Shaping a nanobody against chorismate mutase

The starting design is a 113-residue nanobody, modelled with all three of its binding loops (CDRs) resting against a patch of helices and loops on chorismate mutase from an Actinomycetota bacterium.

The target sequence: MRAIRGAITVTEDTPDEVVSATRLMLEDIIARNDLLPDDMVSLIFTATGDVTSQFPAVAAREMGLLGVPLLCATEIPVPGSLPMCVRVMLHAYMPVDAEVSHSYLREAVRLRDDLVDGGDAGGSANL

The starting nanobody: QVQLVESGGGLVQPGRSLRLSCAASGYSISNLYGAWYRQAPGKQRELVASITGDGDTDYADSVKGRFTISRDNGKNTVYLQMNSLKPEDTAVYYCNVFGGLYWGQGTQVTVSS

Predicted complex (target, then binder):
Amino acid sequence: MRAIRGAITVTEDTPDEVVSATRLMLEDIIARNDLLPDDMVSLIFTATGDVTSQFPAVAAREMGLLGVPLLCATEIPVPGSLPMCVRVMLHAYMPVDAEVSHSYLREAVRLRDDLVDGGDAGGSANL
Amino acid sequence: QVQLVESGGGLVQPGRSLRLSCAASGYSISNLYGAWYRQAPGKQRELVASITGDGDTDYADSVKGRFTISRDNGKNTVYLQMNSLKPEDTAVYYCNVFGGLYWGQGTQVTVSS
Repeated sequence: MRAIRGAITVTEDTPDEVVSATRLMLEDIIARNDLLPDDMVSLIFTATGDVTSQFPAVAAREMGLLGVPLLCATEIPVPGSLPMCVRVMLHAYMPVDAEVSHSYLREAVRLRDDLVDGGDAGGSANL
Repeated sequence: QVQLVESGGGLVQPGRSLRLSCAASGYSISNLYGAWYRQAPGKQRELVASITGDGDTDYADSVKGRFTISRDNGKNTVYLQMNSLKPEDTAVYYCNVFGGLYWGQGTQVTVSS
């Protein structure tokens, strides 16, 4: 079993934008890792405190992931961290030799240590 | 591997009806997000109708009240019932499943007198 991470920013706090952004992130994770619904074990979402209009998990339910346990939580409000951000930790069965591909979309690309910080471990480290 | 095959398109007169079918093979699409898109010549592909895993439906304003999306889990199929067809409904219609991840080849619908 492997863990896959995703993050995306929402452009505004509305139900439609929260659900559409979360779906885009989930679609990217699924495509990058060749996942099927039966491979998925759990989805744990976080949202920053400025995202209040809808649960990110609604996107997973709308996609048909009805048999996958879902959890939504608030992100720890570290000062200076990326705002308007939805994250996910996805657990899935994958081939032992498969390379896990994480999804960082929109402004959340800043959470990727290997591309943005060049060795600087700022407050938004690849967590 | 999921394969989607659309059928039921054709040439019809204005005011008539067609029913499009999207049959899946290789995987069960029960409760997966299903949608129909269309693309007219020279235009971008647009969402026509969608059905969520929970069974909620949504429609483009241009087709609301005329088109109905549905599914039959026993046949592993998503449908689009198109009533009161207009010339502006002429397009290639595409089936989409699982939030934009799986697409069919398209079926042509032509509405002309």

Numbering runs sequentially along each chain, without an antibody scheme. CDR1 spans target residues L36 to D38 and also reaches M63, G64 and L66. CDR2 meets the target's charged R61 and E62, while CDR3 covers a largely nonpolar area around its I30. The structures are predicted, and every effect on binding is a computed judgment of the modelled interface, with nothing measured. Each mutant is compared with the parent, the best design so far.

What does L to T at position 32 do? The calculation strongly disfavors it. In CDR1, L32 rests against the target's G64, but the mutant has no reliable placement. Threonine is shorter and more polar, so it may cover that backbone poorly.

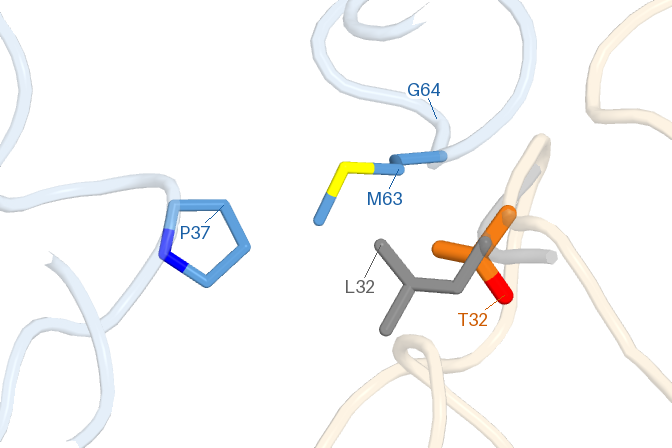
L to T at position 32, overlaid on the parent's pose, with the old side chain gray, the new one orange and target P37, M63 and G64 blue. Throughout, dashed lines are the polar contacts of just the one model drawn; a bond that most other predictions lack is treated as absent in the text.

How about F to L at position 98? This CDR3 swap is heavily disfavored. F98 nestles among the target's I30, P37, M63 and L65, and with leucine the docking becomes uncertain. Leucine is also hydrophobic, but probably too small to fill that space.

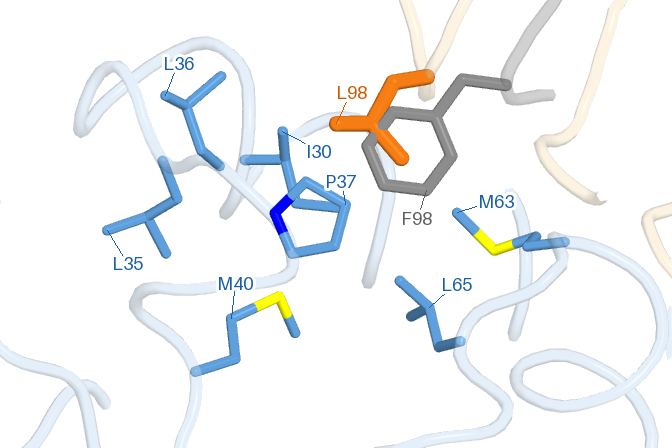
F to L at position 98, among target residues including I30, P37, M63 and L65.

What comes of G to S at position 99? The calculation favors it, and this mutant becomes the parent. In CDR3, glycine only grazes the target's R23 and E27. Serine lies against both, reaches M63 and hydrogen bonds to E27, suggesting that a small polar group fills a gap here.

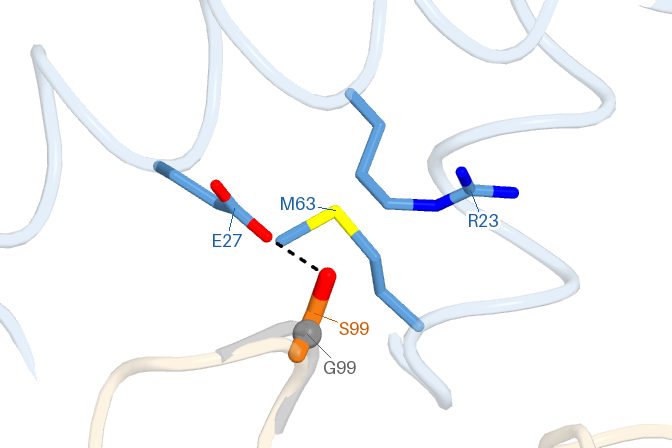
G to S at position 99, beside target R23, E27 and M63.

How does L to F at position 32 fare? It is strongly disfavored. The parent's L32 now touches the target's P37 as well as G64, while the mutant cannot be placed with confidence. A rigid ring may be too bulky here.

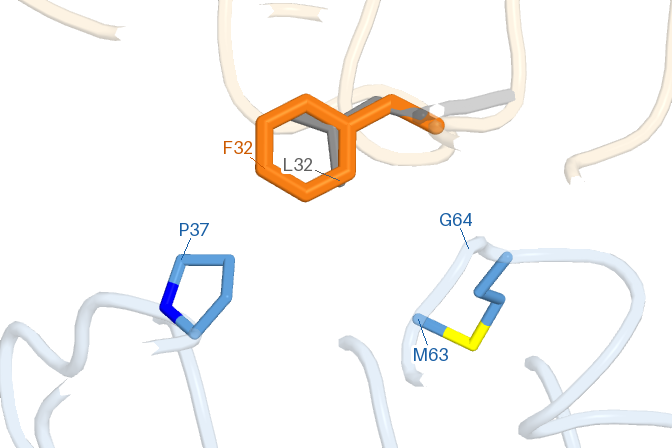
L to F at position 32, overlaid near target P37, M63 and G64.

And L to A at position 32? The calculation disfavors it by a wide margin, leaving no dependable pose. Alanine probably falls short of the target's P37 and G64. With smaller and larger replacements both losing, leucine's shape seems to matter.

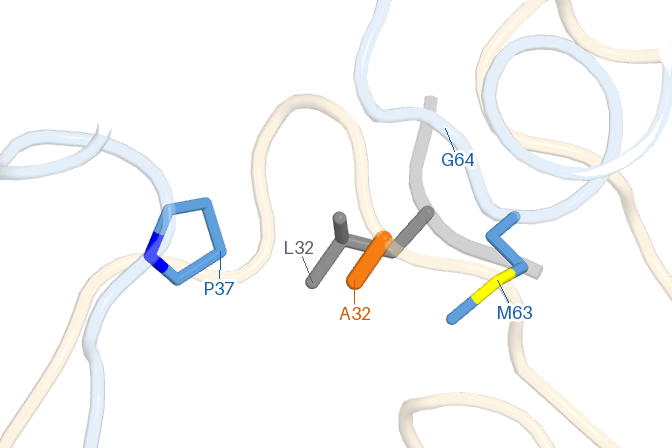
L to A at position 32, near target P37, M63 and G64.

What happens with S to Q at position 99? The swap is sharply disfavored. Serine's hydrogen bond to the target's E27 gives way to an uncertain docking. Glutamine can hydrogen bond too, but may be too long for the gap.

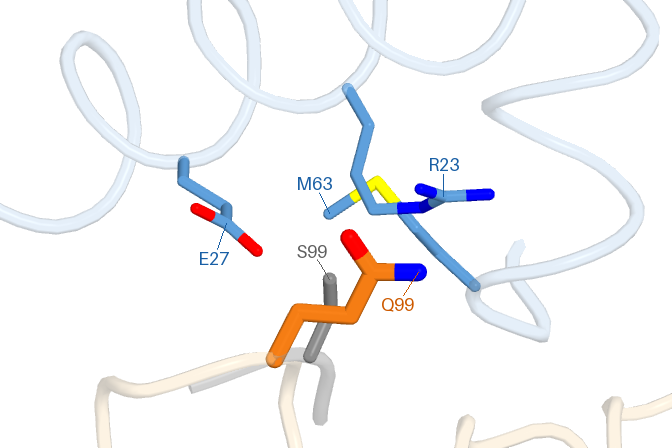
S to Q at position 99, overlaid beside target R23, E27 and M63.

What about N to M at position 31? The calculation strongly disfavors this CDR1 swap. N31 leans on the target's L66, a seemingly suitable partner for nonpolar methionine, yet the mutant has no convincing placement. The contacts don't explain why.

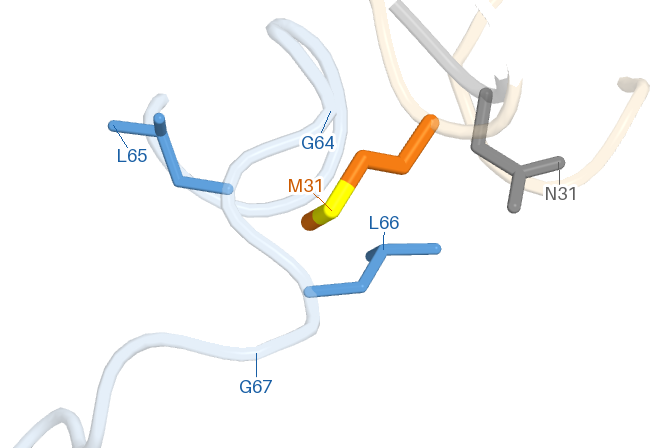
N to M at position 31, overlaid near target G64 to G67.

How does D to W at position 54 turn out? It is heavily disfavored. D54 in CDR2 forms a salt bridge with the target's R61. Tryptophan removes the charge and adds bulk, either of which could explain why the pose becomes unreliable.

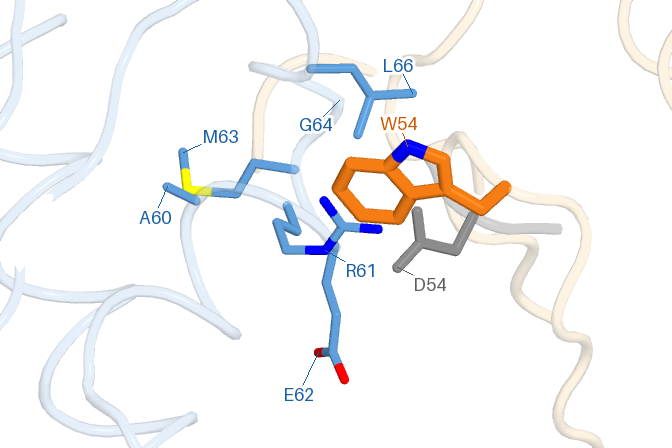
D to W at position 54, overlaid near target R61 and its neighbors.

What does Y to F at position 33 do? This CDR1 swap is disfavored. Phenylalanine keeps both the contact and the backbone hydrogen bond with the target's M63, but the binder's T52 loses touch with the target's E62. Tyrosine's hydroxyl may help settle the neighboring loop.

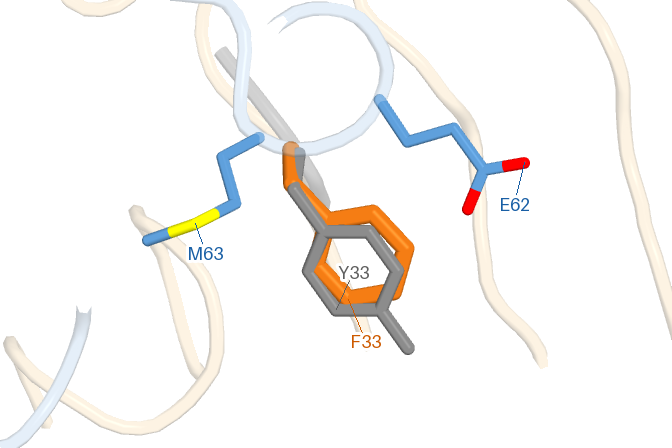
Y to F at position 33, beside target E62 and M63.

What about T to P at position 52? The calculation favors it, so P52 joins S99 in the parent. Like threonine, proline sits against the target's E62. The new contacts appear nearby, where the binder's D54 now rests against the target's R61 and hydrogen bonds to it, backbone to backbone. Proline's restricted geometry may hold CDR2 in a suitable shape.

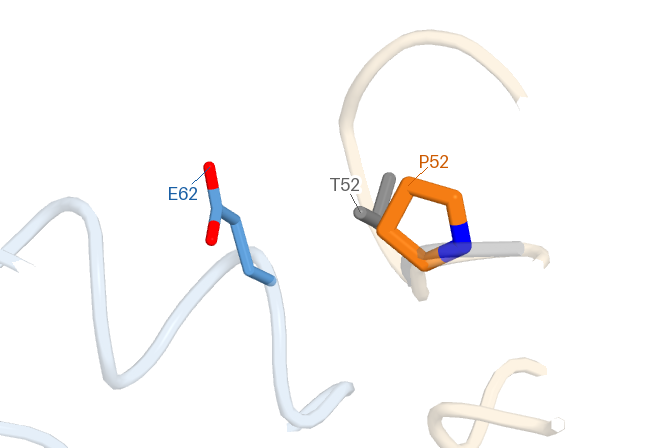
T to P at position 52, beside target E62.

How does Y to N at position 27 fare? It is strongly disfavored. Y27 in CDR1 lies across the target's L36, P37 and D38, hydrogen bonding to both the backbone and side chain of D38. Asparagine yields no trustworthy pose, probably lacking the reach and the broad surface.

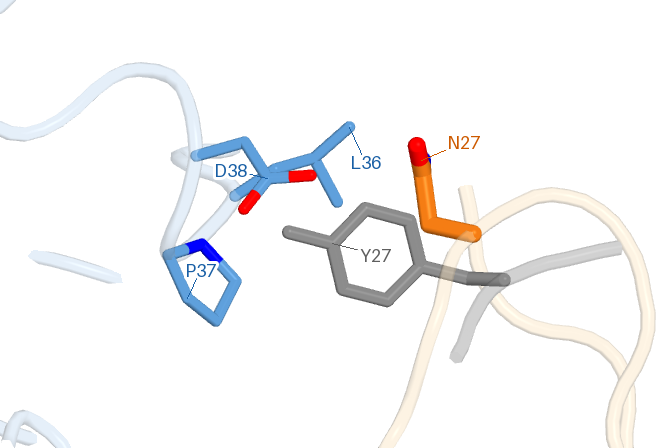
Y to N at position 27, beside target L36, P37 and D38.

And Y to D at position 33? The calculation sharply disfavors it, and the docking becomes uncertain. Aspartate would put a negative charge where the ring meets the target's nonpolar M63, a likely mismatch.

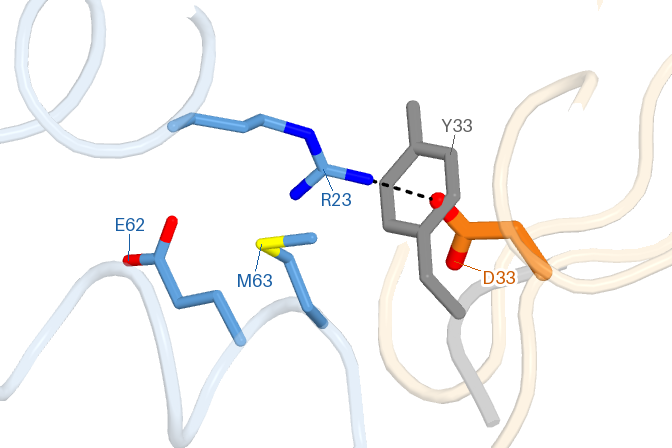
Y to D at position 33, near target R23, E62 and M63.

What comes of Y to I at position 27? The mutant is disfavored. Isoleucine still touches the target's L36 and P37 but loses the contact and hydrogen bonds with D38. Nonpolar bulk appears to do only part of tyrosine's job.

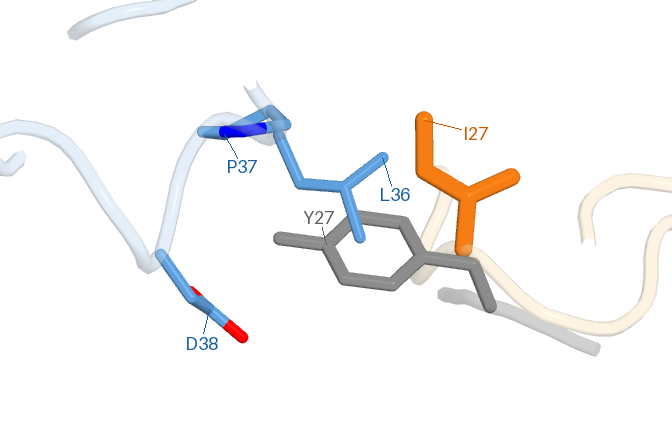
Y to I at position 27, beside target L36, P37 and D38.

What happens with S to D at position 99? It is disfavored by a wide margin. Aspartate keeps contact with the target's E27 and M63 and gains a salt bridge to R23. However, serine's hydrogen bond to E27 is replaced by a close approach of negative charges, which probably costs more than the bridge returns.

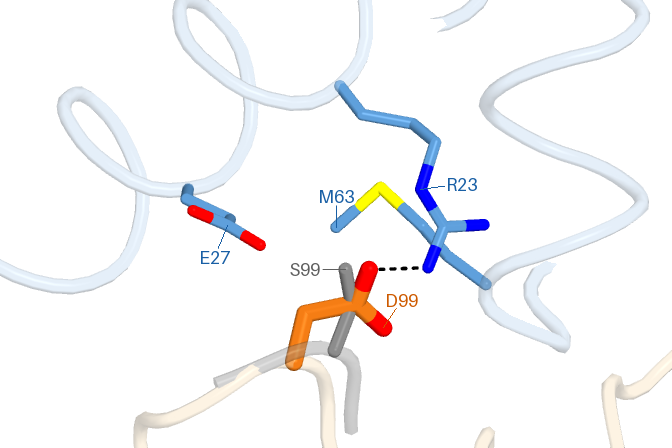
S to D at position 99, beside target R23, E27 and M63.

How about Y to G at position 33? The calculation heavily disfavors it and finds no reliable placement. Glycine could in principle keep the backbone hydrogen bond to the target's M63, but it has no side chain to lay against that residue and may loosen the loop.

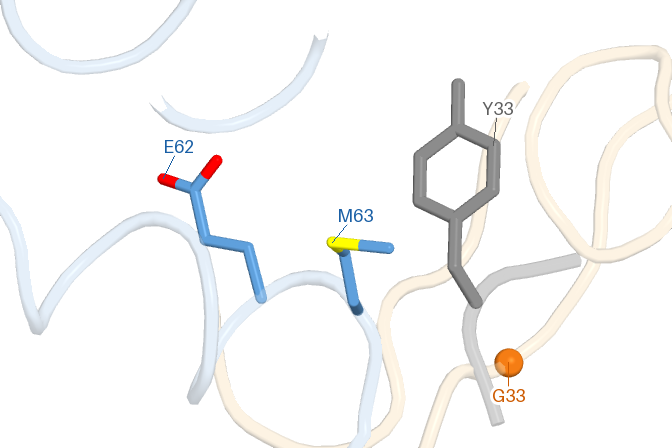
Y to G at position 33, overlaid beside target E62 and M63.

What does Y to K at position 33 do? This swap is strongly disfavored, with the pose left in doubt. Lysine's flexible, charged chain seems a poor substitute for a flat ring against the target's M63.

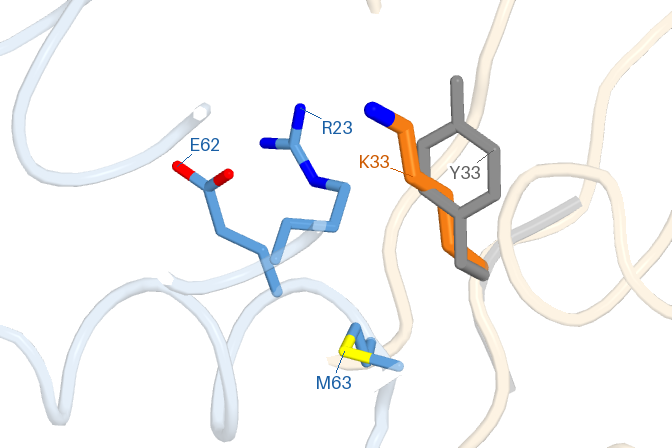
Y to K at position 33, overlaid near target R23, E62 and M63.

How does G to Q at position 53 turn out? The calculation sharply disfavors it. G53 in CDR2 shares a backbone hydrogen bond with the target's E62, whereas the mutant has no dependable docking. A side chain may crowd this close approach or disturb a turn that needs glycine.

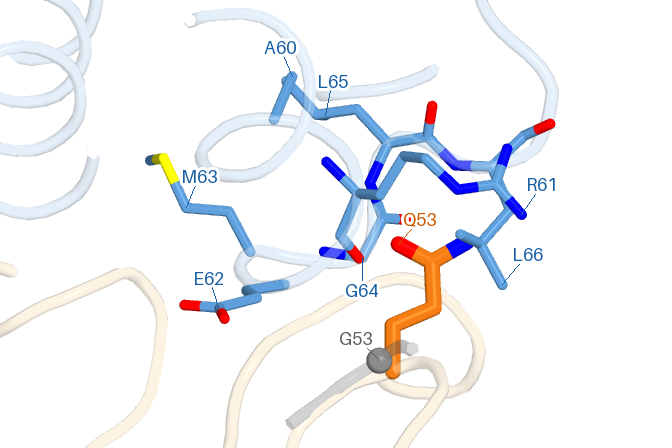
G to Q at position 53, overlaid near target A60 to L66.

What about Y to N at position 33? It is strongly disfavored. Tyrosine's contact with the target's M63 gives way to an uncertain pose. Since asparagine is neutral, the missing ring is the likeliest common cause of the large losses here.

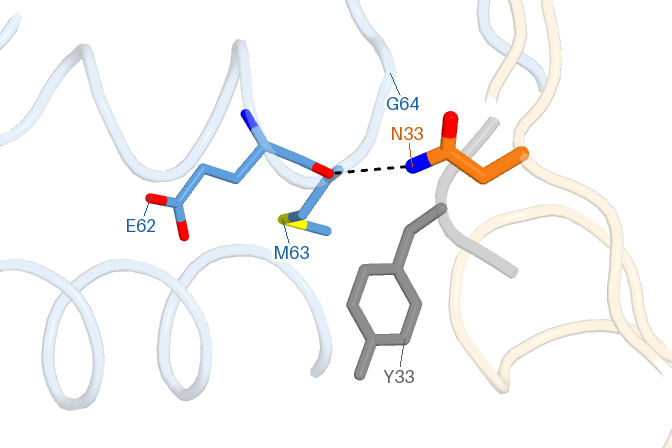
Y to N at position 33, near target E62, M63 and G64.

The best design carries G to S at position 99 and T to P at position 52. The calculation strongly favors it over the start, though confidence in its predicted interface is moderate.

Its sequence: QVQLVESGGGLVQPGRSLRLSCAASGYSISNLYGAWYRQAPGKQRELVASIPGDGDTDYADSVKGRFTISRDNGKNTVYLQMNSLKPEDTAVYYCNVFSGLYWGQGTQVTVSS

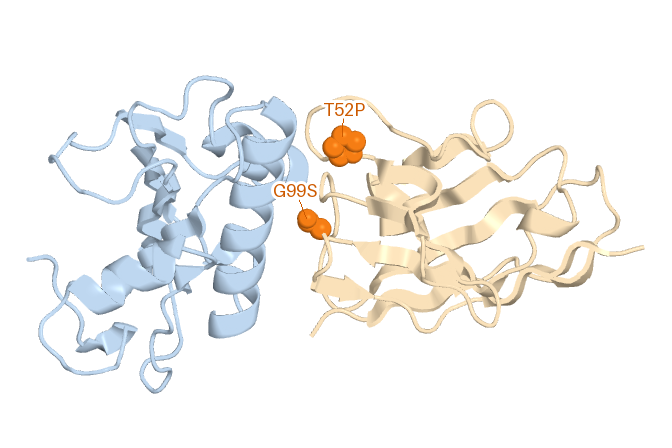
The final complex, with the target pale blue, the binder pale orange and the changed side chains, P52 and S99, as orange spheres.

Against this target, the predictions favor closely fitted side chains around its P37 and M63. On the binder, that means phenylalanine at 98, leucine at 32 and an aromatic ring at 33, preferably tyrosine. Tyrosine is also preferred at 27, where it combines nonpolar contact with hydrogen bonds to the target's D38, and asparagine is preferred over methionine at 31.

At the charged parts of the site, the predictions favor a small, neutral hydrogen bond donor at binder position 99, facing the target's E27. They also favor proline, glycine and aspartate at 52 to 54, which pair with the target's backbone at R61 and E62 and complement R61's charge. The swaps to avoid are those that remove the aromatic rings, resize position 32, add bulk at 53, 54 or 99, or put a negative charge beside the target's E27.